# Interface mutations in an antibody Fv against an acyl carrier protein

The starting design is an antibody Fv that sits against a helix and an adjoining loop of an acyl carrier protein from Actinomycetes. All structures and binding effects described here, however plausible, are computed rather than measured.

Target: MIETTLQGQAQGTVDEAVVASVRAALAAVLKRDAATITGDTRLFDDLGLDSTSVLELLLELENEIGAEFDPDDLEQRHFETVTTLSEYVTEHVSR

Starting design: VH: EVQLVQSGAEVKKPGESLKISCKGSGYDSDNIIFGWVRQMPGKGLEWMGMIFDNSGRKRYSPSFQGQVTISADKSITTAYLQWSSLKASDTAMYYCARTIDEDFVLRLDPWGQGTLVTVSS VL: DIVMTQTPLSSPVTLGQPASISCRSSQSLVNRLGNNGVSWLQQRPGQPPRLLIYKASTRASGVPDRFSGSGAGTDFTLKISRVEAEDVGVYYCMQGYSIRITFGGGTKVEIK

Here is the predicted structure of the unmutated complex.
Amino acid sequence: MIETTLQGQAQGTVDEAVVASVRAALAAVLKRDAATITGDTRLFDDLGLDSTSVLELLLELENEIGAEFDPDDLEQRHFETVTTLSEYVTEHVSR
Amino acid sequence: EVQLVQSGAEVKKPGESLKISCKGSGYDSDNIIFGWVRQMPGKGLEWMGMIFDNSGRKRYSPSFQGQVTISADKSITTAYLQWSSLKASDTAMYYCARTIDEDFVLRLDPWGQGTLVTVSS
Amino acid sequence: DIVMTQTPLSSPVTLGQPASISCRSSQSLVNRLGNNGVSWLQQRPGQPPRLLIYKASTRASGVPDRFSGSGAGTDFTLKISRVEAEDVGVYYCMQGYSIRITFGGGTKVEIK
Repeated sequence: MIETTLQGQAQGTVDEAVVASVRAALAAVLKRDAATITGDTRLFDDLGLDSTSVLELLLELENEIGAEFDPDDLEQRHFETVTTLSEYVTEHVSR
Repeated sequence: EVQLVQSGAEVKKPGESLKISCKGSGYDSDNIIFGWVRQMPGKGLEWMGMIFDNSGRKRYSPSFQGQVTISADKSITTAYLQWSSLKASDTAMYYCARTIDEDFVLRLDPWGQGTLVTVSS
Repeated sequence: DIVMTQTPLSSPVTLGQPASISCRSSQSLVNRLGNNGVSWLQQRPGQPPRLLIYKASTRASGVPDRFSGSGAGTDFTLKISRVEAEDVGVYYCMQGYSIRITFGGGTKVEIK
């Protein structure tokens, strides 16, 4: 019998809505099923993105989440995985 | 040889609409990024925005967001810059340029010849 | 937005002598791959801009070797080793580090 504890549901992921948006943007840019893209998927090594595709991803992602990323952070788009990119996006959207 | 050829000079009155074009040739047509740059008379260069002709995704400079529309037609490798209602302050030379992304840095090469837009009553 | 500050505004130079143009950015332009996102453009009177130098020091195709670029981080220089009559015009630095490209204010090179 424990209690409706003070610990509401933890937000264990960075923001699952953001992860879904990142996966959807990747699926759109790469024309593949979002289900084949996981949080551990590596953007360059697993998906074969080049710098031009990363630019397109950012623009598609802005379309998906309705926010605009700081242009001064261009190199941050080279995060290792879907999860690390989603962590970055979550931090910028919540500000 | 990659070339960008722009539509001819325009003389317009305030309140009129206008759409100018930039046609690329000598490319493989995959994933061309067109950029637009304004140069007001006697002034420097101002980046207006860019568009991927393949997907239609675009980015505007904050100064130009809501002021112009950038579009592209991939089937004829052409980008457009469009005003719904011209102002006298839109009088300027407008250049298109190909945006090249190499290793996550951008450069503009080549440039179109420019389209002079004159807006006067 | 990244501010690009050029000096001097005007560079009158004797034919055959060197010219040097400076550009400073409001932040470092080195990306995580080590590339400096700076270009130099030349605009001759009545002509569109032309790419001279990209990635701070790489000459574009067809650009004479009297043009050279140097610098890293926030401080960049374009040098013309011996100015010729056709070098008259306005020179712009440009950053492409950010998707939102910005230009310096320009430096007018003229023969005195």

Numbering is sequential along each chain. The target helix presents L55 and L59 among acidic side chains. Heavy-chain F52 covers both leucines, and light-chain I99 also meets target L55. Around them, heavy-chain S55 hydrogen-bonds to target E56, while heavy-chain R57, heavy-chain R59 and light-chain R100 pair with glutamates. Heavy-chain D101 and F104 lie near target S51.

Each design is made from, and compared with, the parent sequence, meaning the best so far. Mutations carry forward only where stated.

## The heavy-chain loops and their light-chain neighbours

Design 1 combines heavy-chain F52H with light-chain R32V, and predicted binding is far weaker. In the parent sequence, the phenylalanine covers target L55, E56 and L59, and the arginine lies against target E75. The variant cannot be placed reliably, so its contacts are unknown and neither mutation can be singled out.

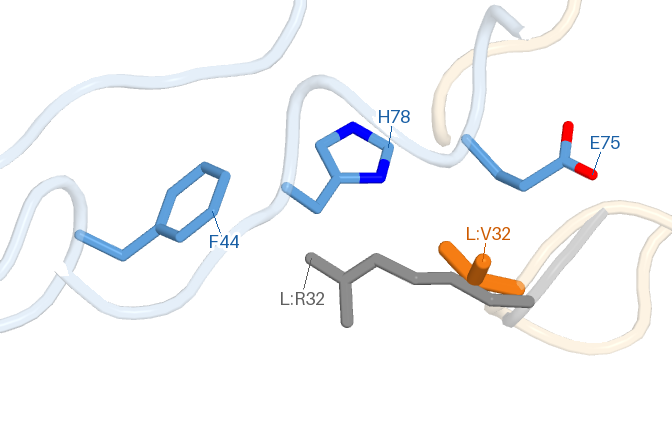
Light-chain R32V, overlaid on the earlier pose near target F44, E75 and H78, with the old side chain gray, the new one orange and target residues blue. These views use one predicted model apiece and draw its polar contacts as dashes; the text goes by what most predictions agree on, which may be fewer bonds.

Design 2, heavy-chain D101Y with light-chain V38L, leaves predicted affinity about the same. The tyrosine gives up a hydrogen bond to target S51 and rests on V54, L55 and L58, possibly an even trade of polar for nonpolar contact. Light-chain position 38 makes no lasting target contact in either form.

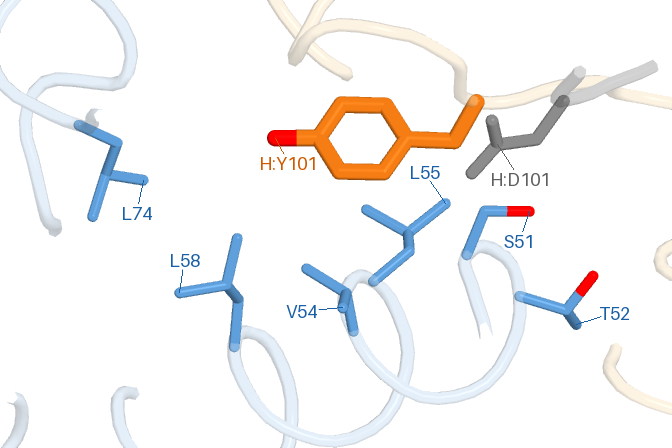
Heavy-chain D101Y beside target S51, V54, L55 and L58.

In design 3, heavy-chain S55D is predicted to destabilize the complex severely. The serine hydrogen-bonds to target E56, so an aspartate would probably bring two negative charges together. Repulsion remains an inference, since no dependable bound structure emerges.

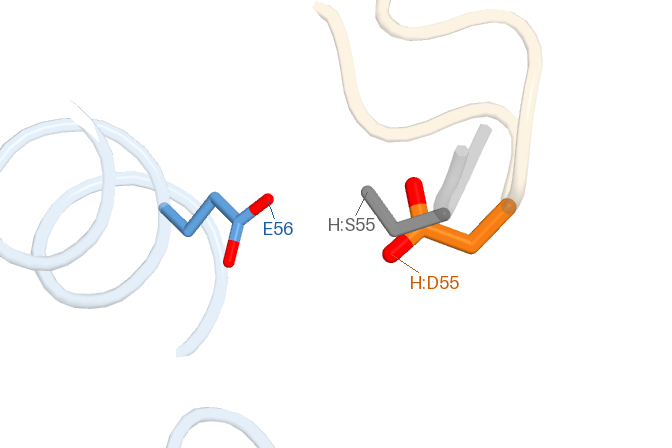
Heavy-chain S55D beside target E56.

Heavy-chain R57Y/D103Y, design 4, brings no appreciable change in predicted binding. Heavy-chain Y57 replaces the salt bridge to target E60 with a hydrogen bond to the L59 backbone and contact along L59, E60 and N63. The backbone of heavy-chain Y103 bonds to target S51, and the Fv shifts, picking up target T52 and L74 without net benefit.

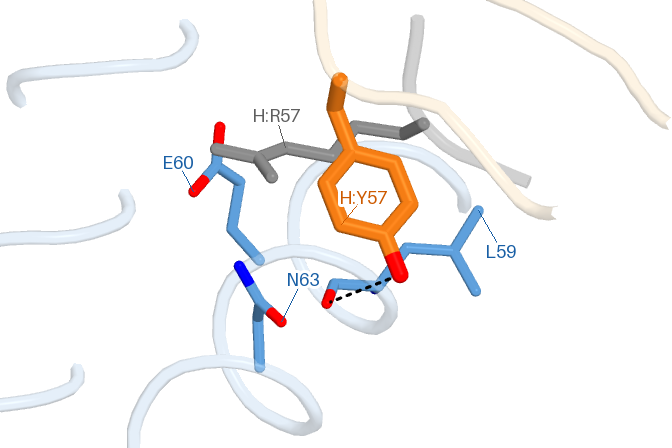
Heavy-chain R57Y with target L59, E60 and N63.

Design 5 pairs heavy-chain F104V with light-chain R100T and has lower predicted affinity. It removes both the ring that meets target S51 and V54 and the charge that pairs with target E68. Either loss could matter, and the variant's placement is too uncertain to distinguish them.

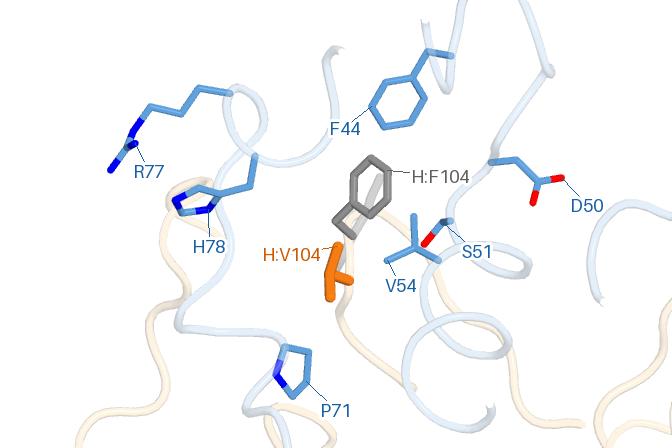
Heavy-chain F104V among target residues including F44, S51 and V54.

With heavy-chain F52V/R57Y in design 6, the modelled interaction gets much weaker. No reliable arrangement is found. Because the same tyrosine is tolerated in design 4, suspicion falls on the valine, which may be too short to cover target L55 and L59 and cannot hydrogen-bond to E56 through its side chain.

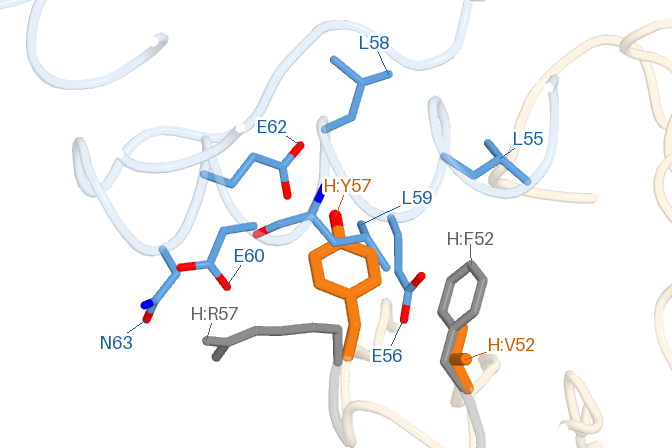
Heavy-chain F52V/R57Y, overlaid on the earlier pose near target L55, E56, L59 and E60.

## The light-chain loops near target L55, P71 and Q76

Design 7 carries light-chain R32G/L33E, and predicted affinity is higher. Glycine gives up the arginine's contact with target E75, while the glutamate reaches and hydrogen-bonds to target Q76, where leucine had no steady partner. Heavy-chain M50 now meets target L55 and light-chain S98 bonds to target D72, although light-chain R100 loses its salt bridge. The gain belongs to the pair, and this design becomes the parent sequence.

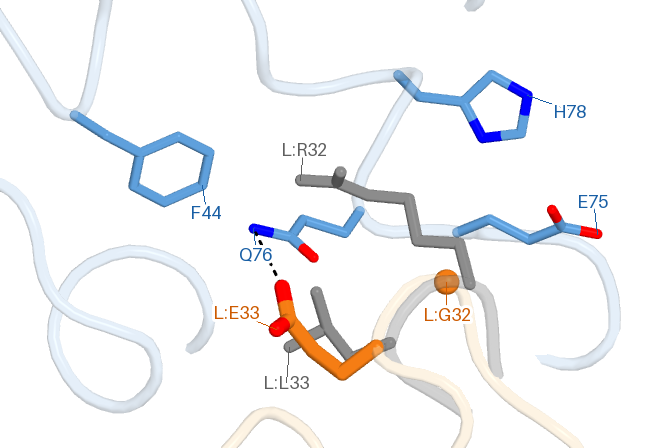
Light-chain R32G/L33E near target F44, E75, Q76 and H78.

Heavy-chain E102F with light-chain I99L gives a predicted loss in design 8. The glutamate only grazes target S51, and the phenylalanine finds no steady contact. The leucine keeps target L55 but loses P71, and heavy-chain R57 loses a salt bridge to target E56. New heavy-chain contacts with target T52 apparently do not compensate.

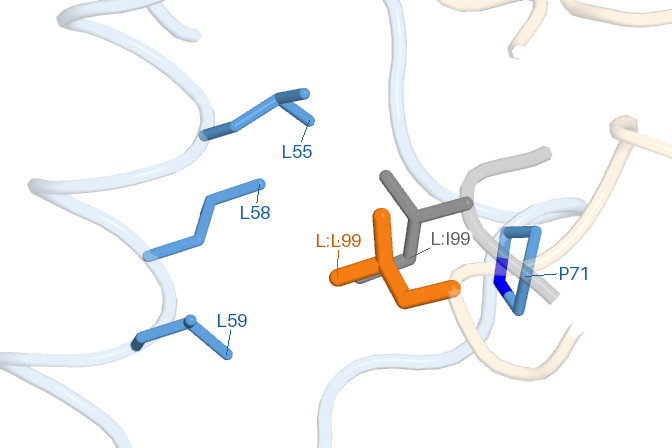
Light-chain I99L with target L55, L58, L59 and P71.

## The central helix and its flanks

Design 9 has heavy-chain R57T alone, and predicted binding is essentially unchanged. Arginine's salt bridges to target E56 and E60 give way to a hydrogen bond to E60, with L59 still in contact. Elsewhere, light-chain R100 regains target E68 while light-chain E33 loses its bond to target Q76. A small polar residue seems sufficient here.

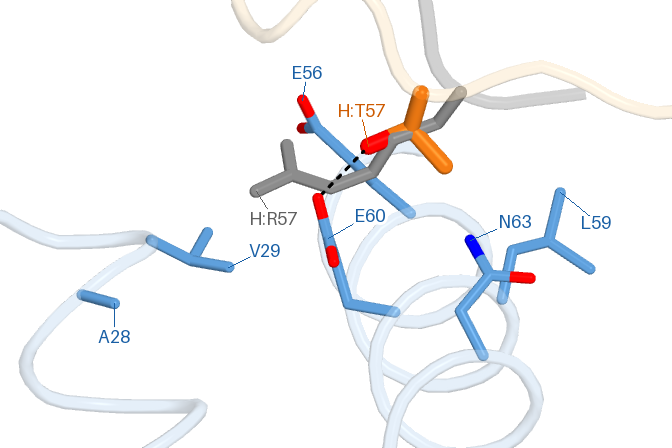
Heavy-chain R57T near target E56, L59 and E60.

Predicted affinity is far lower for design 10, heavy-chain F104R with light-chain G32E. The phenylalanine had rested against target F44, S51, V54 and Q76, a partly nonpolar patch that may suit arginine poorly. The glutamate adds charge near an acidic target loop and removes glycine's flexibility. Without a trustworthy pose, both explanations are tentative.

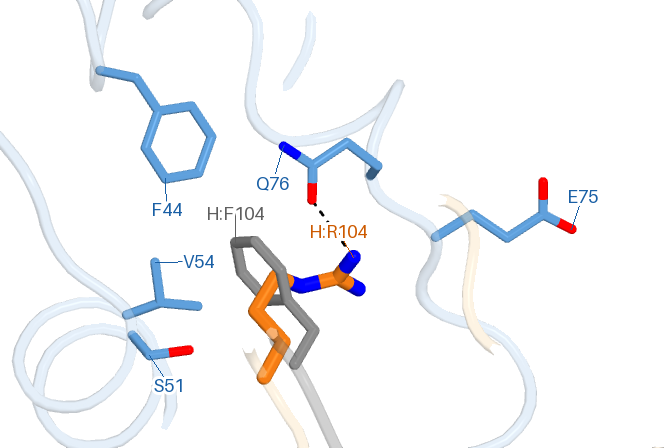
Heavy-chain F104R among target F44, S51, V54, E75 and Q76.

Design 11, heavy-chain N31R/F104P, produces a large predicted loss. The asparagine had only brushed target E56, whereas proline removes a well-engaged aromatic ring and constrains the CDR-H3 backbone. That makes proline the likelier cause, but the mutations are not separated and the new contacts cannot be established.

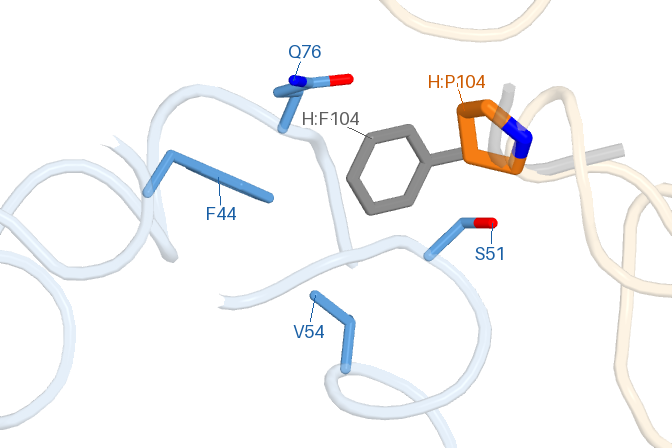
Heavy-chain F104P with target F44, S51, V54 and Q76.

Design 12 joins heavy-chain R57T to light-chain I99H, and the modelled interaction gets stronger. Where isoleucine met target L55 and P71, histidine spans L55, L58 and L59, and the threonine again bonds to target E60. The Fv shifts, bringing heavy-chain I33 and F52 onto target T52 and heavy-chain N54 to the backbone of target V29. Since the threonine alone is neutral on the same background, the histidine appears to make the difference, perhaps by covering more of the leucine patch. Both mutations enter the parent sequence.

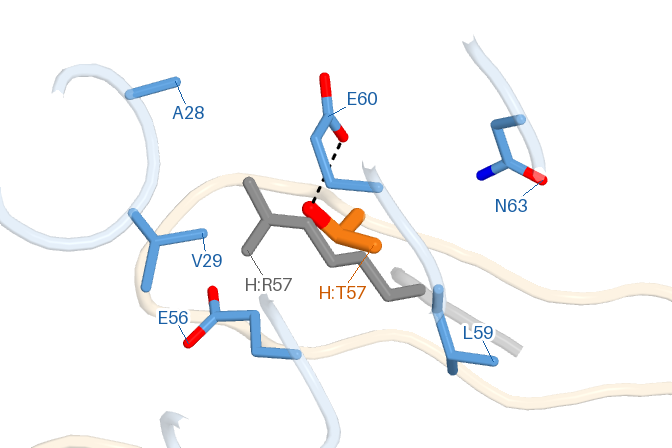
Heavy-chain R57T with target V29, E56, L59, E60 and N63.

Heavy-chain R59F, design 13, has little effect on predicted affinity. The ring retains contact with target L59 but cannot keep the salt bridge to E62. Other heavy-chain contacts rearrange, with gains at target S51 and T52 and losses at E56, so the salt bridge appears dispensable in this setting.

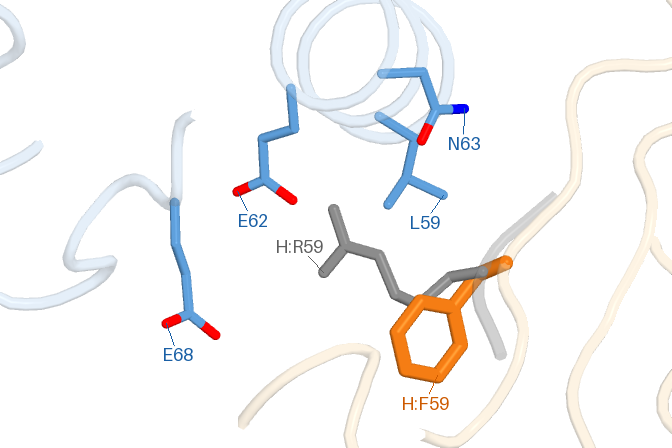
Heavy-chain R59F near target L59, E62, N63 and E68.

In design 14, heavy-chain D101Y is predicted to stabilize the complex, and it joins the parent sequence. Both side chains touch target L55, but an aromatic ring plausibly suits a leucine better than a carboxylate does. Heavy-chain M50 regains target L55, and heavy-chain F104 moves from target V54 and L55 to E75 and Q76. The same mutation brought no gain in design 2, perhaps because the aspartate then had a hydrogen bond to lose, although that design also differs elsewhere.

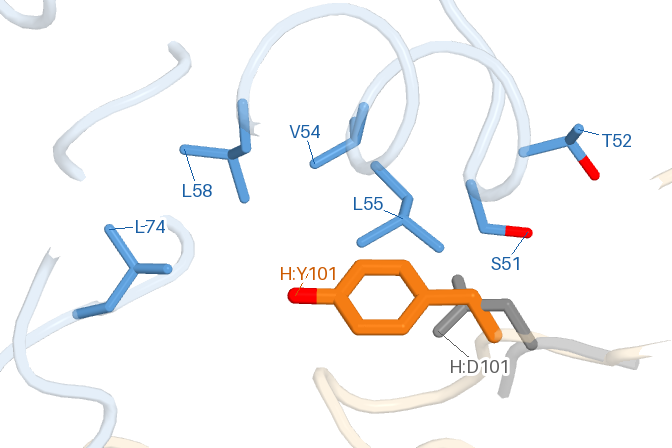
Heavy-chain D101Y among target S51, T52, V54, L55, L58 and L74.

## The target loop around P71

Predicted binding is weaker in design 15, light-chain N31L/R100A. Leucine scarcely reaches target P71, against which the asparagine rested, and alanine abolishes the salt bridge to target E68. Light-chain G32 also loses its backbone hydrogen bond to target P71, and light-chain E33 leaves target E75. This suggests a loosened CDR-L1, though either mutation may contribute.

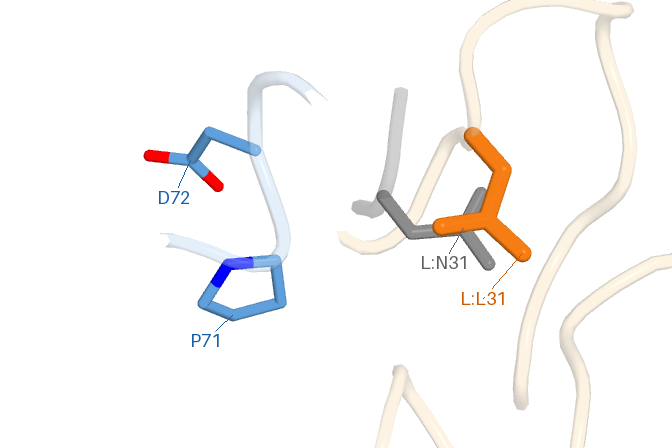
Light-chain N31L beside target P71 and D72.

Light-chain G32S/H99L lowers predicted affinity in design 16. Glycine made backbone-to-backbone hydrogen bonds with target P71 and D72, whereas serine bonds to the D72 backbone and touches D73 and E75. Leucine keeps only target L55, losing the histidine's contacts with L58 and L59 and its hydrogen bond to E62. Both changes offer plausible explanations.

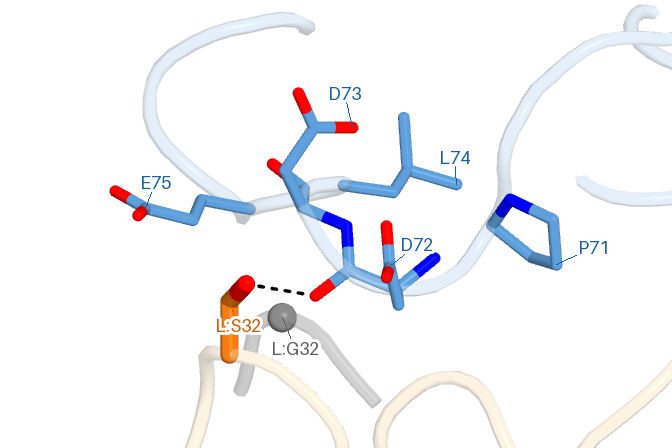
Light-chain G32S along target P71, D72, D73, L74 and E75.

## The polar rim around target E56, E68 and E75

Design 17, heavy-chain N54D with light-chain E33D, is predicted to destabilize the complex. The asparagine's hydrogen bonds to target V29, K31 and E56 disappear, leaving a carboxylate close to E56. The shorter light-chain aspartate loses the bond to the target Q76 backbone and only skims that region. Charge repulsion and lost reach may both play a part.

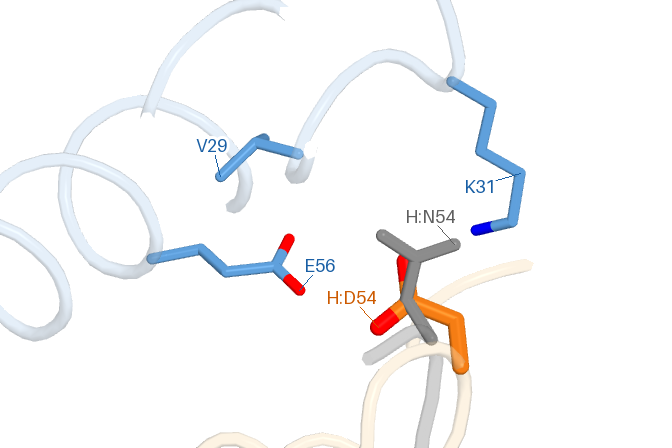
Heavy-chain N54D with target V29, K31 and E56.

With heavy-chain F52N and light-chain R100N in design 18, predicted affinity holds roughly level. Heavy-chain N52 gives up the leucine contacts but hydrogen-bonds to target E56, while heavy-chain I33 and Y101 pick up target L55 and L58, respectively. These gains may offset the missing ring, the lost light-chain salt bridge to target E68 and the hydrogen bonds lost by heavy-chain N31 and N54.

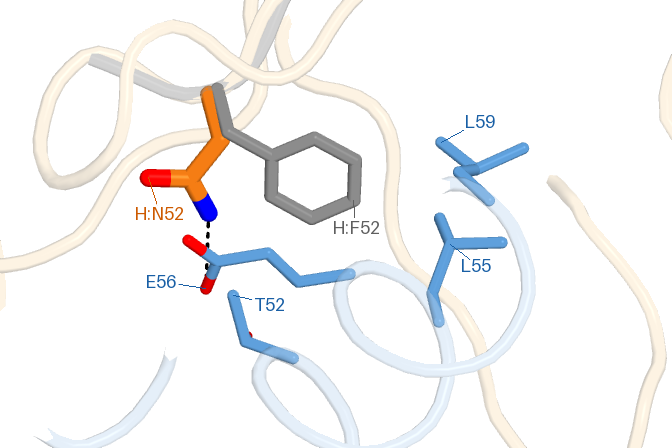
Heavy-chain F52N near target T52, L55, E56 and L59.

## The whole interface

Design 14 is the best of the series, with far stronger predicted binding than the start and a confidently modelled interface. It carries heavy-chain R57T/D101Y and light-chain R32G/L33E/I99H.

Final sequence: VH: EVQLVQSGAEVKKPGESLKISCKGSGYDSDNIIFGWVRQMPGKGLEWMGMIFDNSGTKRYSPSFQGQVTISADKSITTAYLQWSSLKASDTAMYYCARTIYEDFVLRLDPWGQGTLVTVSS VL: DIVMTQTPLSSPVTLGQPASISCRSSQSLVNGEGNNGVSWLQQRPGQPPRLLIYKASTRASGVPDRFSGSGAGTDFTLKISRVEAEDVGVYYCMQGYSHRITFGGGTKVEIK

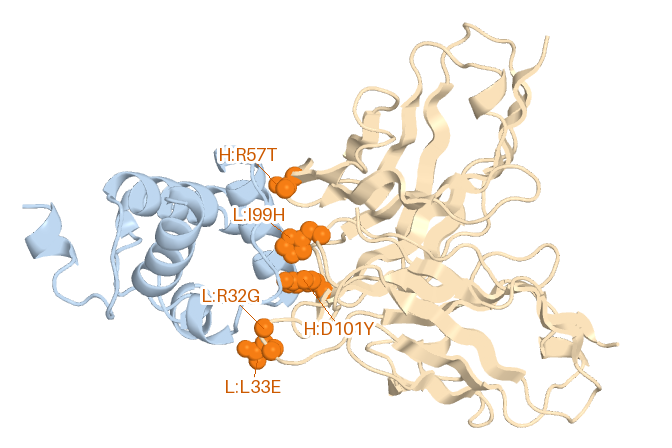
The final complex, with the target pale blue, the binder pale orange and side chains that differ from the start as orange spheres.

The predictions favor covering target L55, L58 and L59 with rings: heavy-chain F52 and Y101, and light-chain H99, which also hydrogen-bonds to target E62. Heavy-chain position 52 tolerates asparagine in one setting, whereas designs with histidine or valine fare much worse. Heavy-chain F104, which ends up against target L74, E75, Q76 and F79, is best kept, and leucine at light-chain position 99 is best avoided, although the evidence for both comes from paired mutations.

At the rim, the predictions favor hydrogen bonding. Near target E56, that means neutral polar residues at heavy-chain positions 54 and 55, and no aspartate. Along target P71 to Q76, it means light-chain N31, a glycine at 32 whose backbone can approach closely, and a glutamate at 33 long enough to reach target Q76.

Although the target is acidic, individual salt bridges appear negotiable: heavy-chain R57 or R59 can be replaced with little predicted change, and the evidence for light-chain R100 is mixed. The favored binder covers the leucine patch, bonds to its polar border and keeps negative charge away from target E56.